Mutating a nanobody against Mesorhizobium YceI

The surface this nanobody covers in the models is a stretch of beta strands on the Mesorhizobium protein YceI, together with a neighbouring loop and a few helical residues. All structures and binding outcomes here are computed predictions, and none comes from an assay.

Target sequence: MRKLTAALALASMCAFASAAYAENYEIDGQHAWVTFTIKHGIYGTAHGQFDAVKGAIVMDKADPSKSSVKAELDVSSVDTAYDQRDSDLKGPDFFNAAEFPAISFESTKVEKVSDKTGKVTGNLTISGVSKEITLDVTLVNEAPAPWDATLTKAAFTATGKVSTADFPMAKAAAGFGLGPDVDIVIDLEAVKK

Starting nanobody: EVQLVESGGGLVQAGGFLRLSCELRGSTFSKVAMAWFRQAPGKEREFVAGMSKDGTALEFVKGRFTISRDNAKSTVYLQMSSLKPEDTAIYFCARGFSFADLDSESDYHYWGRGTQVTVSS

Residues are numbered sequentially along each chain, not by an antibody scheme. Each variant mutates the template, meaning the best binder so far. The first template is the starting nanobody, which has no reliably modelled position on the target.

Could you tell me whether Phe99Asn, in CDR3, improves the predicted affinity? The phenylalanine has no dependable contacts to begin with.

Prediction: No, affinity drops. The variant also lacks a clear placement, so contacts cannot explain the loss.

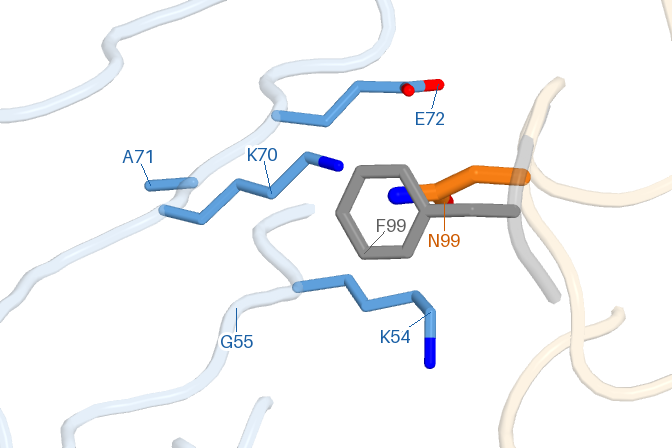
Phe99Asn near target Lys54, Lys70 and Glu72, with the old side chain gray, the new one orange and target residues blue. In every panel, a dashed line is a polar contact in that particular model; the description keeps to bonds found in a majority of the models.

True or false: Thr28Ile, at a CDR1 threonine with no established contacts, strengthens predicted binding?

Prediction: True, binding improves, and this variant becomes the template. The nanobody now settles into place, with Ile28 making a backbone-to-backbone hydrogen bond to target Ala98 and resting against target Glu99 and Pro101. The extra nonpolar surface may help seat CDR1 in this particular background.

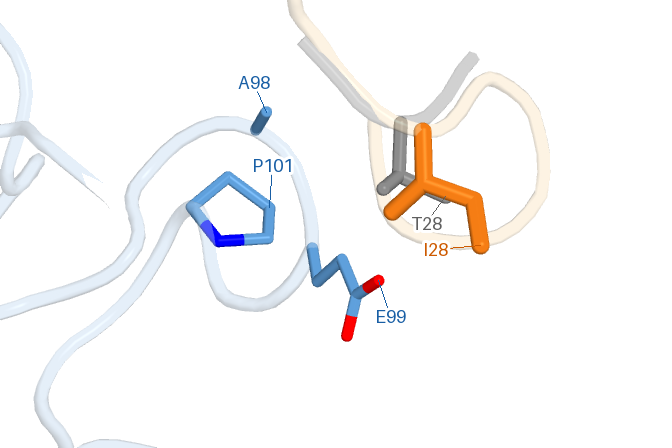
Thr28Ile beside target Ala98, Glu99 and Pro101.

Does Phe97Glu weaken the modelled interaction? This CDR3 ring lies across target strand residues Ala52, Val53, Lys54 and Glu72.

Prediction: Yes, it weakens the interaction greatly, and no convincing complex remains. Glutamate probably fails to replace the ring's broad packing surface, and it may also repel target Glu72.

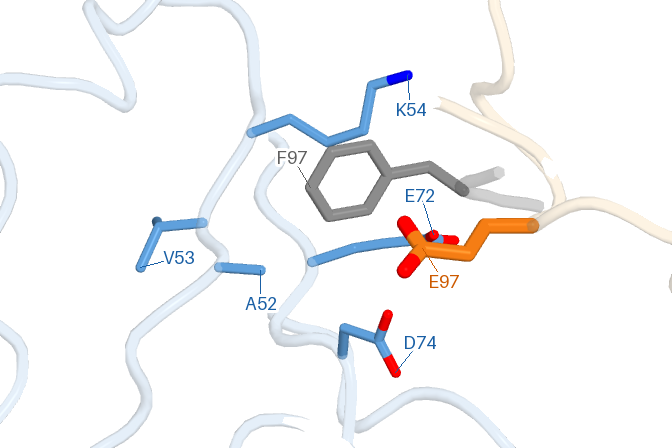
Phe97Glu with target Ala52, Val53, Lys54, Glu72 and Asp74.

Should Tyr110Ala be avoided? This CDR3 tyrosine leans on target Ser76, in a helix, and hydrogen-bonds to its backbone.

Prediction: Not necessarily; it is about neutral, and the template keeps tyrosine. Ala110 makes no lasting contact, and binder Phe99 loses its packing on target Ala71 and its backbone hydrogen bond to target Glu72. Binder Arg95 gains a hydrogen bond to target Ser76, which may compensate.

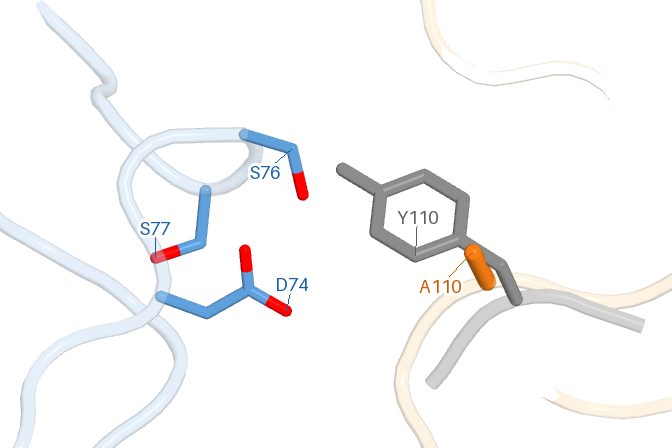
Tyr110Ala with target Asp74, Ser76 and Ser77.

Might you tell me if Gly26Tyr makes this a weaker binder in the models? The CDR1 glycine only grazes target Ala98.

Prediction: Yes, a weaker binder, whose placement becomes uncertain. So faint a contact explains little, but glycine may allow a loop shape that tyrosine disfavors.

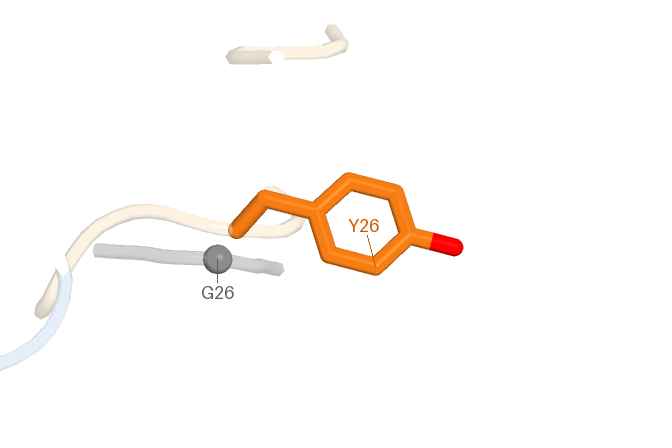
Gly26Tyr, with no target residue close enough to be drawn.

Does computed binding rise after Phe97Leu, which replaces the CDR3 ring covering target Ala52, Val53, Lys54 and Glu72?

Prediction: No, it falls sharply, and the nanobody again loses its defined position. Since leucine is also nonpolar, the site seems to need the size or flatness of the ring.

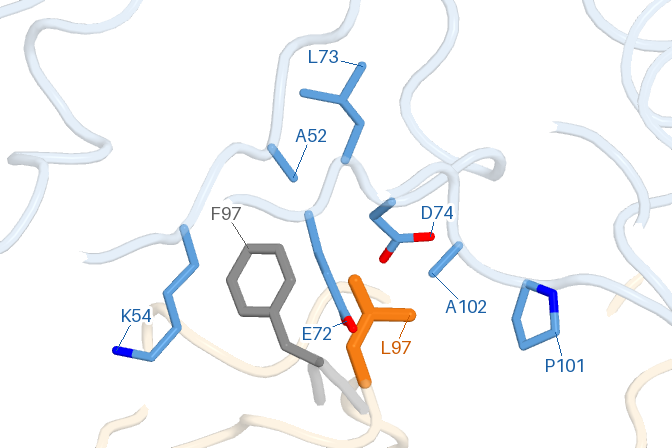
Phe97Leu with target residues including Ala52, Lys54, Glu72 and Asp74.

Would you tell me whether Asp101Ser improves the expected affinity? This CDR3 aspartate forms a salt bridge with target Lys54, while sitting near the like charge of target Glu26.

Prediction: No, affinity drops, and the variant cannot be placed with confidence. The salt bridge is probably worth more than any relief from repulsion.

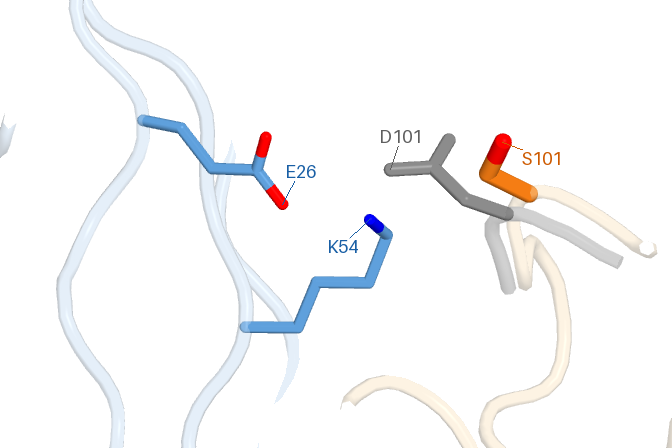
Asp101Ser with target Glu26 and Lys54.

True or false: Asp107Lys strengthens predicted binding? This CDR3 aspartate also lies near target Glu26, and it presses against target Lys54 and forms a salt bridge with it.

Prediction: False; binding gets much weaker, with no trustworthy arrangement of the complex. Although lysine could in principle pair with target Glu26, turning attraction to target Lys54 into repulsion likely matters more.

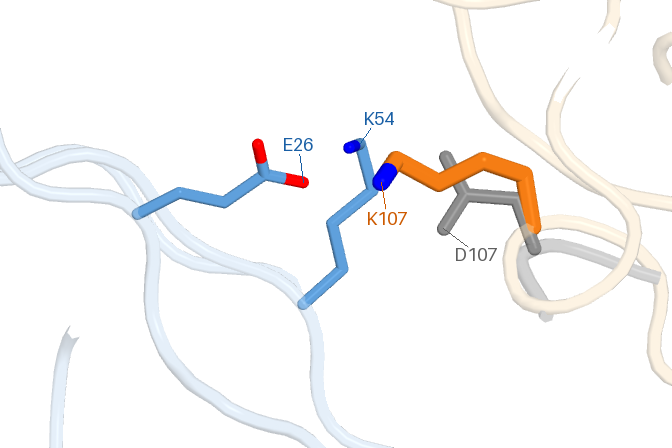
Asp107Lys, laid onto the template's pose, with target Glu26 and Lys54.

Does His109Val weaken the modelled interaction? The CDR3 histidine touches target Ala52 and Asp74 and hydrogen-bonds to the latter.

Prediction: No, the interaction tightens greatly, and the template becomes Thr28Ile/His109Val. Val109 keeps the contact with target Ala52, while binder Tyr110 leaves target Ser76 to pack against and hydrogen-bond with target Asp74. A compact nonpolar side chain plausibly suits the alanine and frees the aspartate for the tyrosine.

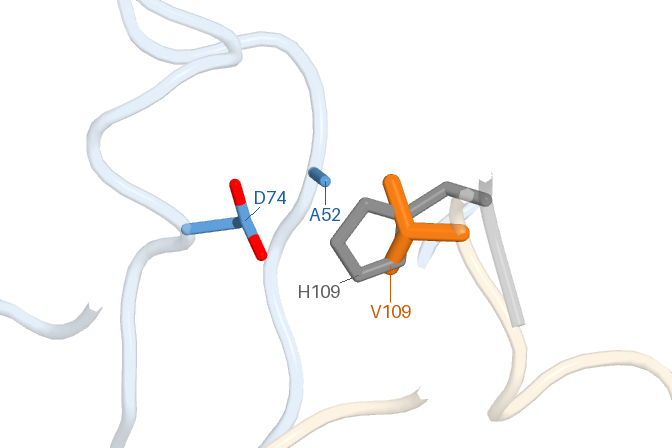
His109Val with target Ala52 and Asp74.

Should Phe99Asn be avoided in this template? Here the CDR3 phenylalanine lies against target Lys70 and Glu72 and makes a backbone hydrogen bond to that glutamate.

Prediction: Yes, binding drops steeply. Asn99 makes backbone hydrogen bonds to target Lys54 and Glu72, but the ring's packing is gone. Among other shifts, binder Ser98 loses a hydrogen bond to target Glu72, and binder Ile28 loses its backbone bond to target Ala98. The ring probably steadies the interface by lying along the carbon chains of the target's lysine and glutamate.

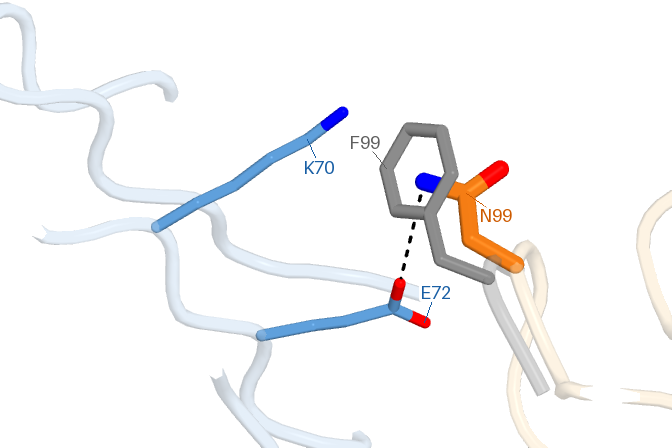
Phe99Asn with target Lys70 and Glu72.

Could you say if Ser98Asn makes this a weaker binder in the models? The CDR3 serine hydrogen-bonds to target Glu72 through both backbone and side chain.

Prediction: Yes, a far weaker binder, with no settled position. Asparagine can also form hydrogen bonds, but it may be too long for the geometry that serine's hydroxyl satisfies.

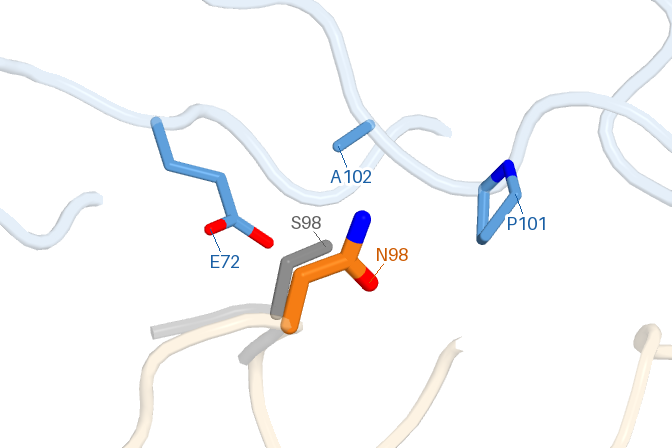
Ser98Asn with target Glu72, Pro101 and Ala102.

Does computed binding rise after Ile28Leu? The CDR1 isoleucine has a backbone hydrogen bond to target Ala98 and rests on target Glu99 and Pro101.

Prediction: No, it stays about flat, and the template is unchanged. Leu28 keeps the backbone bond but loses the packing, which suggests that this packing adds little here.

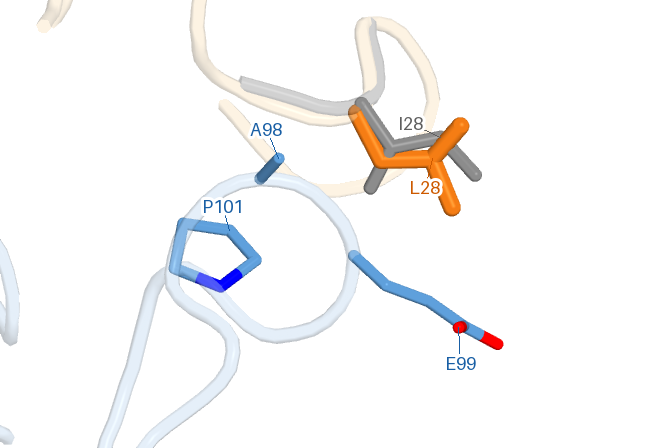
Ile28Leu with target Ala98, Glu99 and Pro101.

Can you tell me whether Ser27Leu improves the predicted affinity? This CDR1 serine just brushes target Ala98 and Pro101.

Prediction: No, affinity drops a great deal. Leu27 meets target Ser76 instead, and binder Tyr110 trades its hydrogen bond to target Asp74 for one to that serine's backbone. Binder Ile28 loses its backbone bond to target Ala98, and binder Phe99 leaves target Lys70. The larger side chain appears to push the nanobody into a poorer alignment.

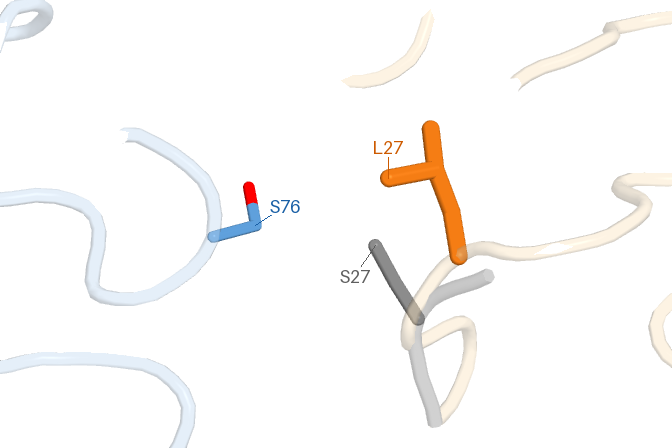
Ser27Leu with target Ser76, the old binder laid onto the new pose.

True or false: Phe29Ile, at a CDR1 residue with no persistent target contact, strengthens predicted binding?

Prediction: True, binding improves, and the mutation joins the template. Ile29 has no persistent contact either; binder Phe97 gains packing on target Asp74, while binder Ile28 slips off target Pro101. These contacts do not clearly explain the gain, which may come indirectly from loop shape.

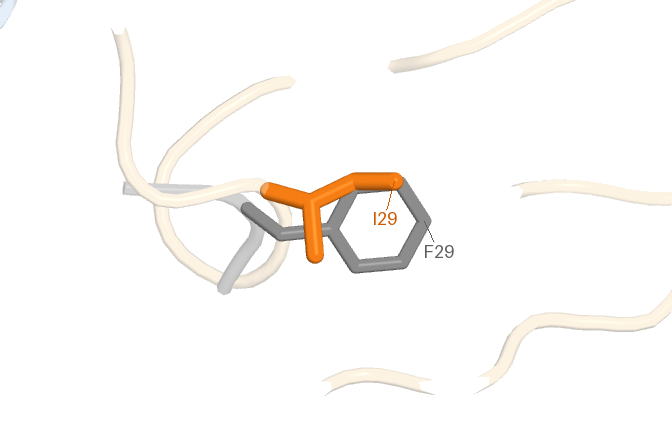
Phe29Ile, with no target residue close enough to be drawn.

Does Asp101Pro weaken the modelled interaction? The CDR3 aspartate still forms its salt bridge with target Lys54, close to target Glu26.

Prediction: Yes, it weakens the interaction severely. The proline hardly reaches target Lys54, binder Phe99 loses its backbone bond to target Glu72, and binder Phe97 leaves target Asp74. As with serine, losing the charge likely hurts, and proline's rigidity may also distort the loop.

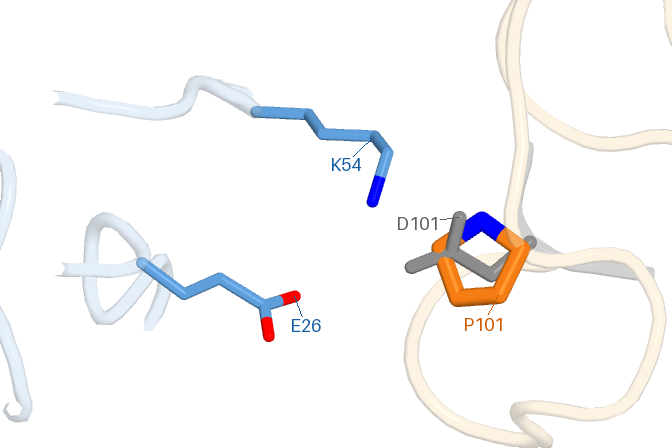
Asp101Pro with target Glu26 and Lys54.

Should Ile28Thr, a return to the starting CDR1 residue, be avoided? The isoleucine now touches target Glu99 and retains its backbone bond to target Ala98.

Prediction: Not necessarily; it is roughly neutral, and the template keeps isoleucine. Thr28 preserves the backbone bond and adds a side-chain hydrogen bond to the backbone of target Ala98, while binder Phe97 loses contact with target Asp74. Isoleucine's earlier advantage seems to depend on the rest of the binder.

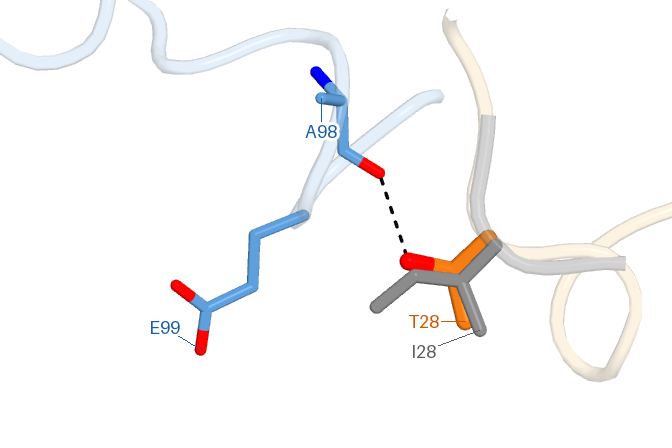
Ile28Thr with target Ala98 and Glu99.

The best design overall is Thr28Ile/Phe29Ile/His109Val. It has a confidently modelled interface and is predicted to bind far better than the starting nanobody.

Final nanobody: EVQLVESGGGLVQAGGFLRLSCELRGSIISKVAMAWFRQAPGKEREFVAGMSKDGTALEFVKGRFTISRDNAKSTVYLQMSSLKPEDTAIYFCARGFSFADLDSESDYVYWGRGTQVTVSS

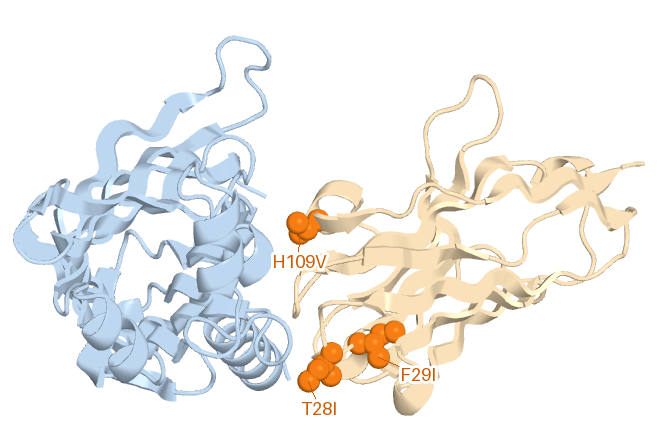
The whole final complex, with the target pale blue, the binder pale orange and the side chains that differ from the start as orange spheres.

What does this target want from a binder? The predictions favor a CDR3 that covers the target's strands with aromatic rings at binder positions 97 and 99, with a small serine between them hydrogen-bonding to target Glu72. They favor aspartates at binder positions 101 and 107 to pair with target Lys54, despite the nearby target Glu26. A compact nonpolar valine suits binder position 109, against target Ala52. Binder Arg95 and Tyr110 then engage target Asp74, although the tyrosine is dispensable in an earlier template.

In CDR1, the predictions favor small residues at positions 26 and 27 and isoleucine over phenylalanine at 29. Position 28 holds the target's loop through its backbone and, in the later templates, accepts isoleucine, leucine or threonine. The changes they disfavor are replacing either CDR3 phenylalanine with a smaller or polar residue, lengthening the serine between them, removing or reversing the charges facing target Lys54, and adding bulk at the start of CDR1.